Client: The target is a single-stranded DNA-specific exonuclease from Gammaproteobacteria: MLARGGQMFPEPLFDGHFRLLQQRLVGERHLKVMVEPVGGGPLLDGIAFNVDTALWPDNGVREVQLAYKLDINEFRGNRSLQIIIDNIWPI

The starting minibinder is: MGFTFEELKKLLPDVSDEIIEFVKKKPFFQEKLIENLDDGKLSPEAYDEFVEDAKEEFEREKA

Predicted starting complex, target first:
């Protein structure tokens, strides 16, 4: 619940250390990933829009630091979670 | 961010500005667009389905 009665609540920005389990380009310049929190937690789908394609995908990268937002979507009665990656760095 | 407002208007020319702004703010719908593009365009079927889905969700959230 990010807003009630007003429109100026900022969306939370998180950061964390993840194992990068899968990565691929979609739509020419967007990196779709699957990640696992290093300290434990569920596998997460994510997307980084408009990545530098000279740097990503990089199959040699196994762990990343992410700056991200949560995208919780409820569509036709189905709730899903994905992370929207604002920044990605190899570790 | 995925698509700009102008890019979305070109992809979805018969869609109101209100729905375009909704789609622009929803990574879920931007990803659906990316998955359905073929050579930078939507087939007529993908267009109709996307617009129907976006309008349905817009109205659900508005209520």
């Amino acid at each position: 619940m990010l807003a009630r009665g007003g429109q100026m609540f900022p969306e939370p920005l998180f950061d964390g250390h993840f194992r990068l389990l899968q990565q691929r380009l979609v739509g020419e310049r967007h990196l779709k990933v699957m990640v696992e929190p290093v300290g434990g937690g569920p596998l997460l789908d994510g997307i980084a829009f408009n990545v530098d394609t000279a740097l990503w995908p990089d199959n040699g990268v196994r762990e990343v630091q992410l700056a991200y937002k949560l995208d919780i979507n409820e569509f036709r009665g189905n709730r899903s979670l994905q992370i929207i990656i604002d920044n990605i760095w190899p570790i | 961010m995925g698509f700009t407002f102008e890019e979305l208007k070109k992809l979805l020319p018969d869609v109101s500005d209100e729905i375009i702004e909704f789609v622009k703010k929803k990574p879920f719908f931007q990803e659906k667009l990316i998955e359905n593009l073929d050579d930078g365009k939507l087939s007529p079927e993908a267009y109709d389905e996307f617009v129907e889905d976006a309008k349905e969700e817009f109205e659900r959230e508005k209520a």

Consultant: However plausible they look, all structures and binding effects here are computed, not measured.

Client: The first step makes mutations P27Y, E56M, E57K and R60Y. Binder Pro27 rests on target Phe49, Asp71 and Ile84, Glu57 touches target Phe75, and Glu56 pairs with target Arg76, which Arg60 grazes. Is this an improvement?

Consultant: No, it's a predicted step backward, with no reliable binding pose. Removing a salt bridge and adding positive charge near Arg76 may contribute. The starting design remains the template.

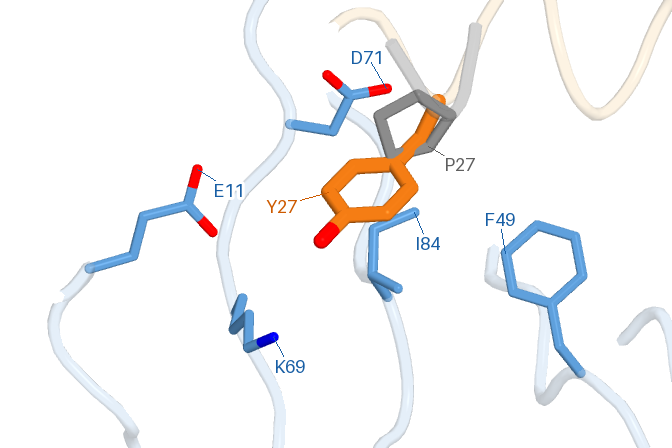
P27Y with target Phe49, Asp71 and Ile84; old side chains are gray, new ones orange and target residues blue. The close-ups each come from a single predicted structure, whose polar contacts are dashed; only those that persist from model to model count as bonds in the text.

Client: Take M1L, P27N, F28H and F29Y. Besides Pro27's contacts, binder Met1's backbone hydrogen-bonds to target Asn50, Phe28 touches target Asn73, and both phenylalanines meet target Phe75. Are these beneficial?

Consultant: No, they are predicted to be detrimental, and the placement becomes uncertain. More polar side chains may suit the target's hydrophobic patch poorly.

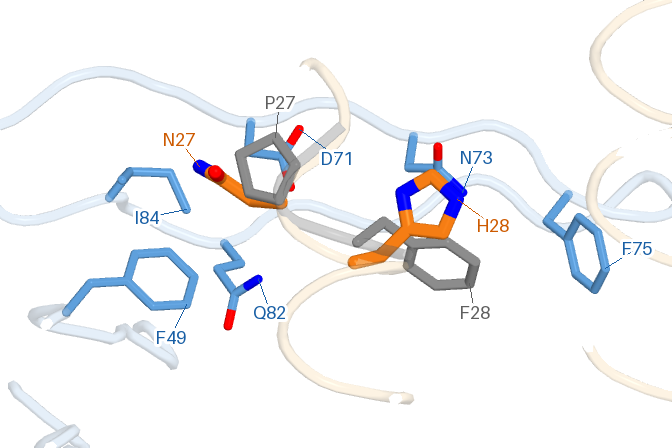
P27N and F28H, overlaid on the earlier pose, near target Phe49, Asn73 and Phe75.

Client: Could E7Q, P27R, I34L and E56A boost binding? Binder Glu7 has no steady partner, Ile34 lies against target Val26, His30 and Phe49, and Pro27 and Glu56 sit as before.

Consultant: No, predicted binding falls, and no convincing complex emerges. Pro27 has been replaced in every variant so far, though never alone.

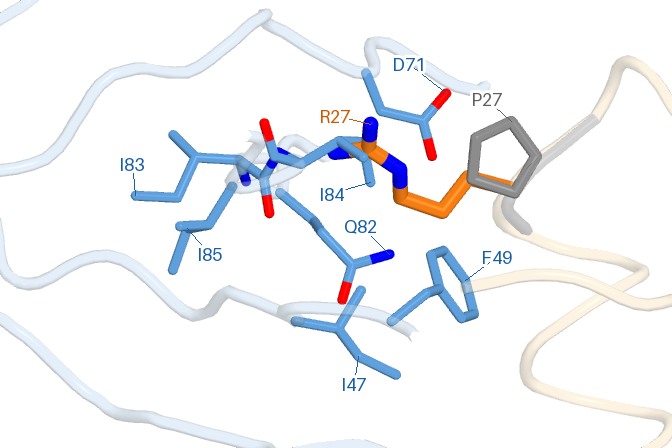
P27R, overlaid on the earlier pose, near target Phe49, Asp71 and Ile84.

Client: Next come F3Y, E31T, E45F and D53N. Binder Phe3 and Glu45 lack steady contacts. Glu31 touches target Ile47, pairs with Lys32 and hydrogen-bonds to Gln82, while binder Asp53 touches target Phe75 and pairs with Arg76. An improvement?

Consultant: Yes, a large predicted improvement, and the new template. Tyr3 lies against target Arg29 and His30 and hydrogen-bonds to Gly27's backbone. Thr31 keeps the Gln82 bond, Asn53 keeps Phe75 and hydrogen-bonds to Arg76, and Phe45 has no partner.

Binder Gly2 and Phe28 gain backbone bonds to target Asn50 and Asp71, respectively, and binder Glu7 pairs with target Arg29, although Pro27 leaves Phe49. The added anchoring may outweigh the lost salt bridges, but no single mutation can take the credit.

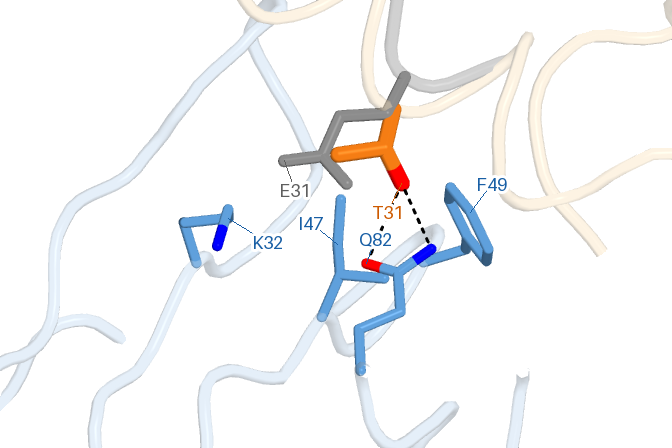
E31T with target Lys32, Ile47 and Gln82.

Client: Is P27H alone beneficial? The binder's proline now touches target Asp71 and Ile84.

Consultant: No, it is predicted to be detrimental. His27 keeps Ile84 and reaches Phe49 but loses Asp71. Proline's compact, rigid ring probably fits this part of the helix better.

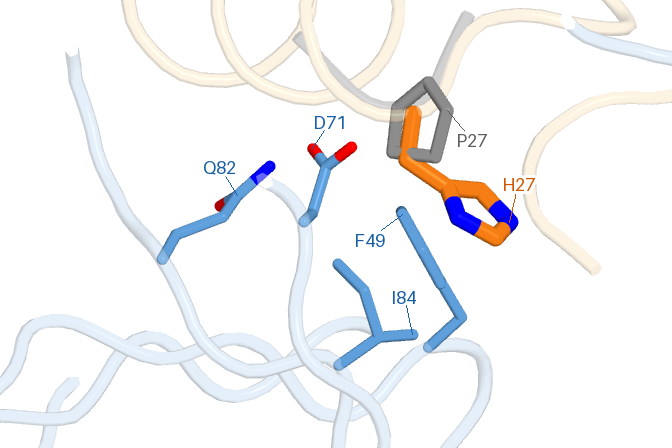
P27H with target Phe49, Asp71 and Ile84.

Client: Could F28Q, T31V, I34L and E57T boost binding? Binder Phe28 contacts target Asp71, Asn73 and Phe75, Thr31 bonds to target Gln82, Ile34 meets target Val26, His30 and Phe49, and Glu57 touches target Phe75.

Consultant: No, predicted binding drops sharply, with no dependable pose. Valine lacks threonine's hydroxyl and glutamine lacks the aromatic ring; either loss could matter.

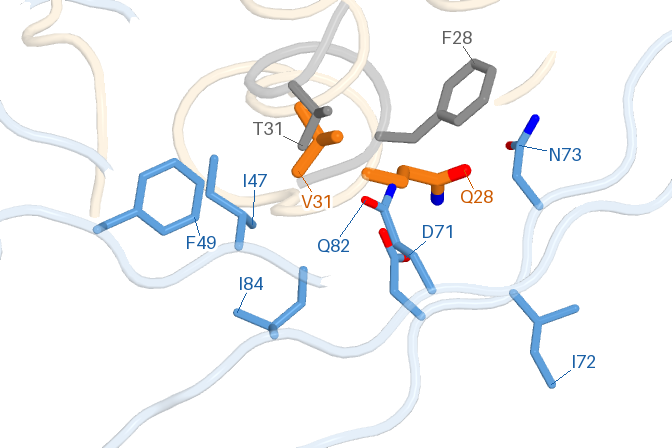
F28Q and T31V with target Asp71, Asn73 and Gln82.

Client: Do E7Q, F29Y, E56K and R60E improve on the template? Binder Glu7 and Glu56 pair with target Arg29 and Arg76, while binder Phe29 and Arg60 only brush target Phe75 and Glu74.

Consultant: No, they're a large predicted setback, leaving the pose unresolved. Both salt bridges lose their acid, and the charge reversals may create repulsion.

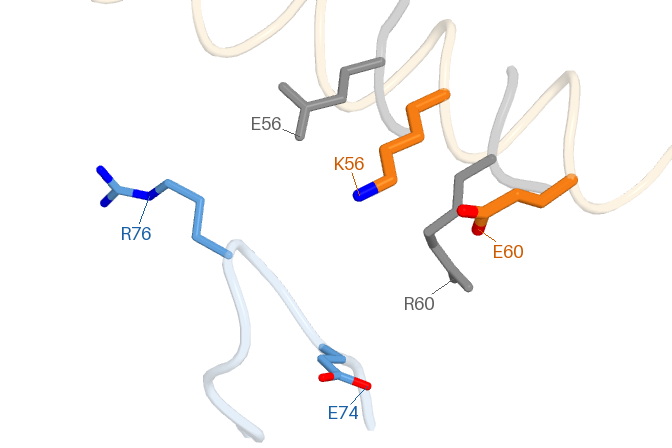
E56K and R60E with target Glu74 and Arg76.

Client: Can G2A be regarded as beneficial? Binder Gly2's backbone bonds to target Asn50.

Consultant: Yes, it is predicted to help, and it joins the template. Ala2 keeps that bond, adds a backbone bond to target Arg29 and touches target Phe49. Binder Tyr3 loses its Gly27 bond and Gln30 slips from Phe49, but the methyl group plausibly fills a small gap and steadies the loop.

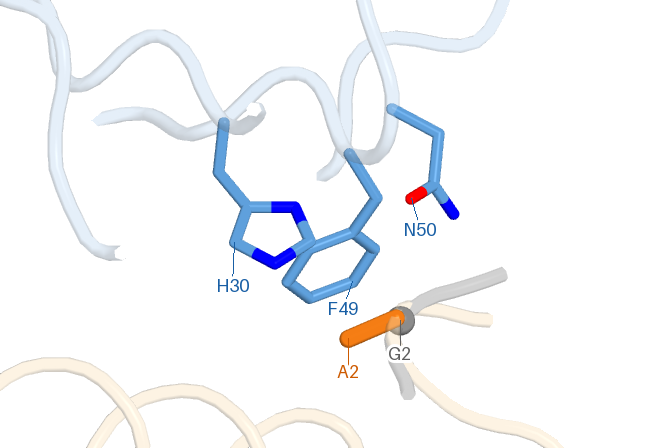
G2A with target His30, Phe49 and Asn50.

Client: Could A2V, F28Y, F29L and N53F boost binding? Binder Ala2 has those new contacts, Phe28, Phe29 and Asn53 all border target Phe75, and Asn53 bonds to target Arg76.

Consultant: No, binding is predicted to be much weaker, and the docking is unclear. Valine may crowd alanine's niche, and Phe53 cannot make asparagine's hydrogen bond.

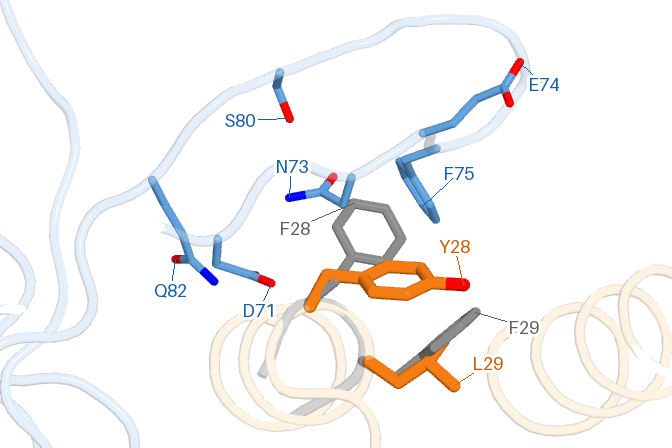
F28Y and F29L with target Asp71, Asn73 and Phe75.

Client: Are Y3Q, P27R, E57N and R60E an improvement? Binder Tyr3 rests on target Arg29 and His30, bonding to the latter. Binder Pro27 meets target Asp71 and Ile84, and binder Glu57 and Arg60 lie by target Phe75 and Glu74.

Consultant: No, they're a long step backward in the predictions, without a trustworthy pose. Losing the tyrosine and proline rings may loosen separate anchors.

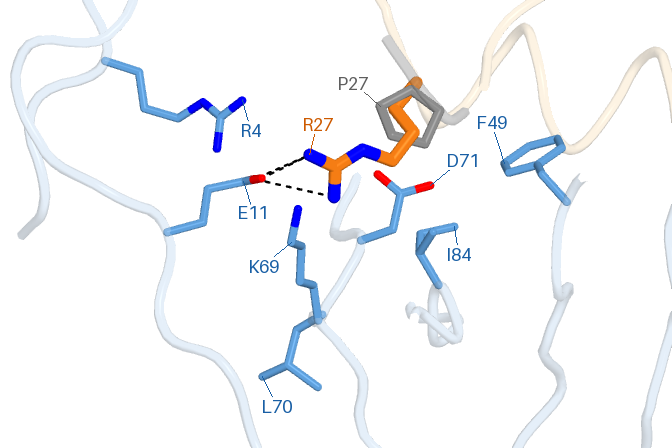
P27R with target Phe49, Asp71 and Ile84.

Client: Is E57D alone beneficial? Binder Glu57 leans on target Phe75.

Consultant: No, it is predicted to hurt. Asp57 still touches Phe75, so the contacts don't explain it. Aspartate's lower helix propensity might contribute.

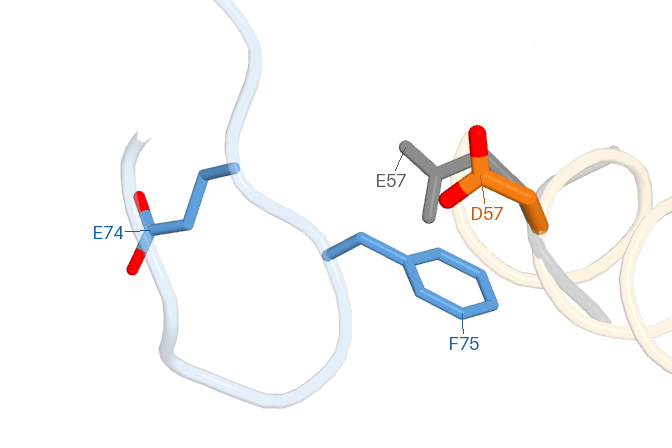
E57D with target Glu74 and Phe75.

Client: Could A63D boost binding? The binder's terminal alanine scarcely reaches target Arg4.

Consultant: No, predicted binding stays about level. Asp63 finds no lasting partner, and the template keeps alanine.

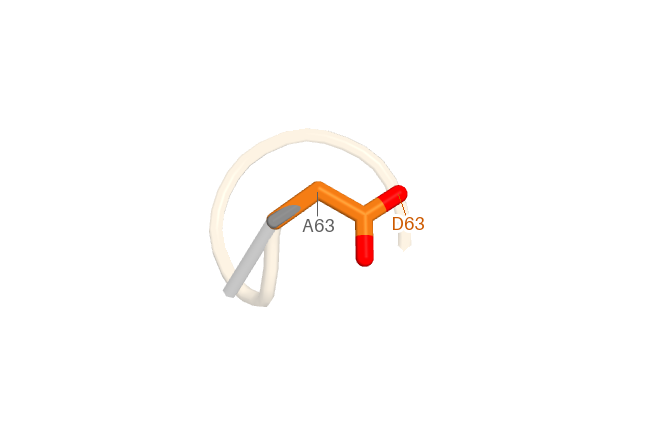
A63D, with no target residue close enough to draw.

Client: Do A2E, Y3F, T31E and I34Y improve things? Binder Ala2 and Ile34 touch target Phe49, while binder Tyr3 and Thr31 bond to target His30 and Gln82.

Consultant: No, they're a major predicted setback, with no settled pose. Bulkier residues may crowd Phe49, and position 3 loses its hydroxyl, but these effects can't be separated.

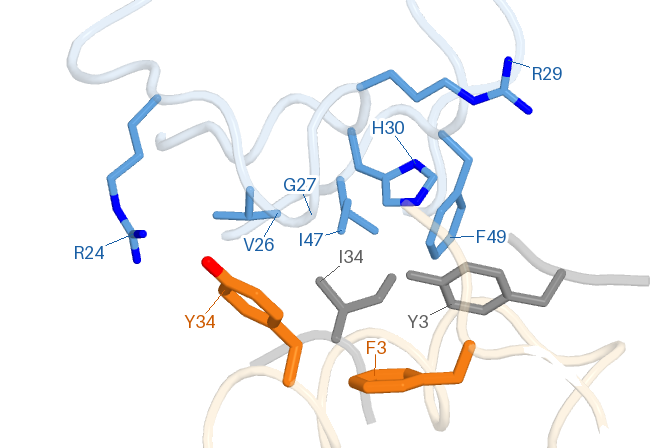
I34Y and Y3F with target Val26, Arg29, His30 and Phe49.

Client: Are L12F, Q30N, I34L and E57T beneficial? Binder Leu12 has no steady contact, Gln30 skims target Phe49, Ile34 meets target Val26, His30 and Phe49, and Glu57 touches target Phe75.

Consultant: Yes, they are predicted to help, and all enter the template. Asn30 settles against Phe49, Leu34 keeps only Val26 and His30, Thr57 hydrogen-bonds to target Asn73, and Phe12 makes no steady contact.

Binder Met1 and Pro27 also gain Phe49. Ala2 gains His30 but loses its Asn50 bond, and Tyr3 loses Arg29 and its His30 bond. Better coverage of Phe49 and the Asn73 bond may explain the gain. I34L and E57T also appeared in losing combinations, so a group's result needn't apply to each member.

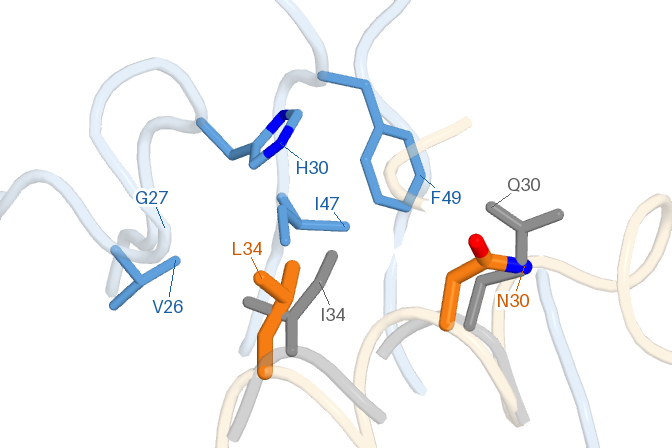
I34L and Q30N with target Val26, His30 and Phe49.

Client: Could N53F alone boost binding? Binder Asn53 now bonds to target Asn73 and touches Phe75.

Consultant: No, it is predicted to reduce binding. Phe53 keeps Phe75, but both it and Thr57 lack the Asn73 bond, and binder Glu49 leaves Phe75. Binder Thr31 gains target Lys32 and Ile47, apparently too little to offset the lost polar contacts.

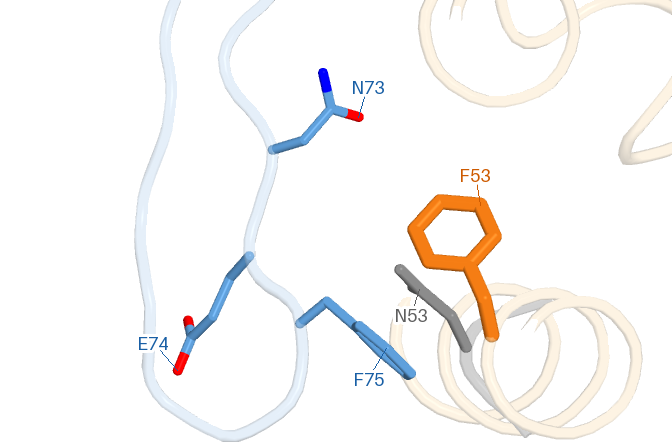
N53F with target Asn73 and Phe75.

Client: Is reverting with L34I an improvement? Binder Leu34 sits against target Val26 and His30.

Consultant: No, it's a predicted step backward. Isoleucine touches the same residues, so contacts leave this unexplained. Leucine's shape or greater helix propensity may suit this template better.

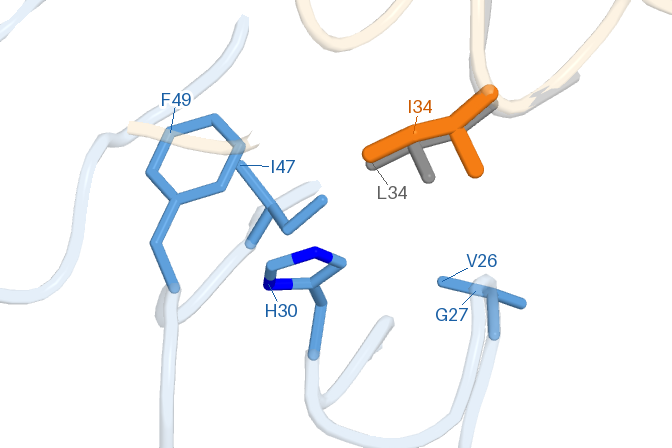
L34I with target Val26, His30 and Phe49.

Client: Which design is best overall?

Consultant: The one carrying G2A, F3Y, L12F, Q30N, E31T, I34L, E45F, D53N and E57T. It is predicted to bind far better than the start, with a confidently modelled interface: MAYTFEELKKLFPDVSDEIIEFVKKKPFFNTKLLENLDDGKLSPFAYDEFVENAKETFEREKA

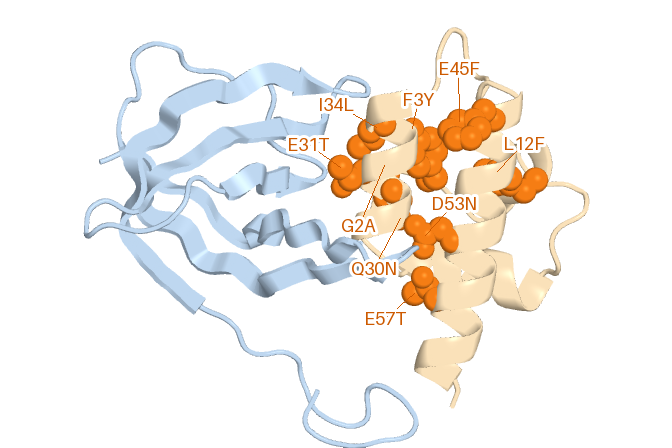
The final complex, with the target pale blue, the binder pale orange and side chains differing from the start as orange spheres.

Client: What does this target want from a binder?

Consultant: The predictions favor close packing around target Phe49, supplied by binder Met1, Ala2, Pro27 and Asn30, with leucine at binder position 34 against target Val26 and His30. Single mutations support alanine over glycine at 2, proline over histidine at 27, leucine over isoleucine at 34 and asparagine over phenylalanine at 53.

They also favor neutral hydrogen-bonding side chains: binder Thr31 for target Gln82, and binder Asn53 and Thr57 for target Asn73. Binder Phe28 rests on Asn73 and offers its backbone to target Asp71. Acids meet the target's positive charges, binder Glu35 at Lys32 and binder Glu49 and Glu52 at Arg76, with the latter pair and Glu56 covering target Phe75. Phe28 and Thr31 were never changed alone, and those salt bridges were never tested in isolation.

The predictions argue against replacing Pro27, putting an aromatic at 53 or using aspartate at 57. More tentatively, they disfavor bulk beyond alanine at 2 and positive charge facing target Arg76.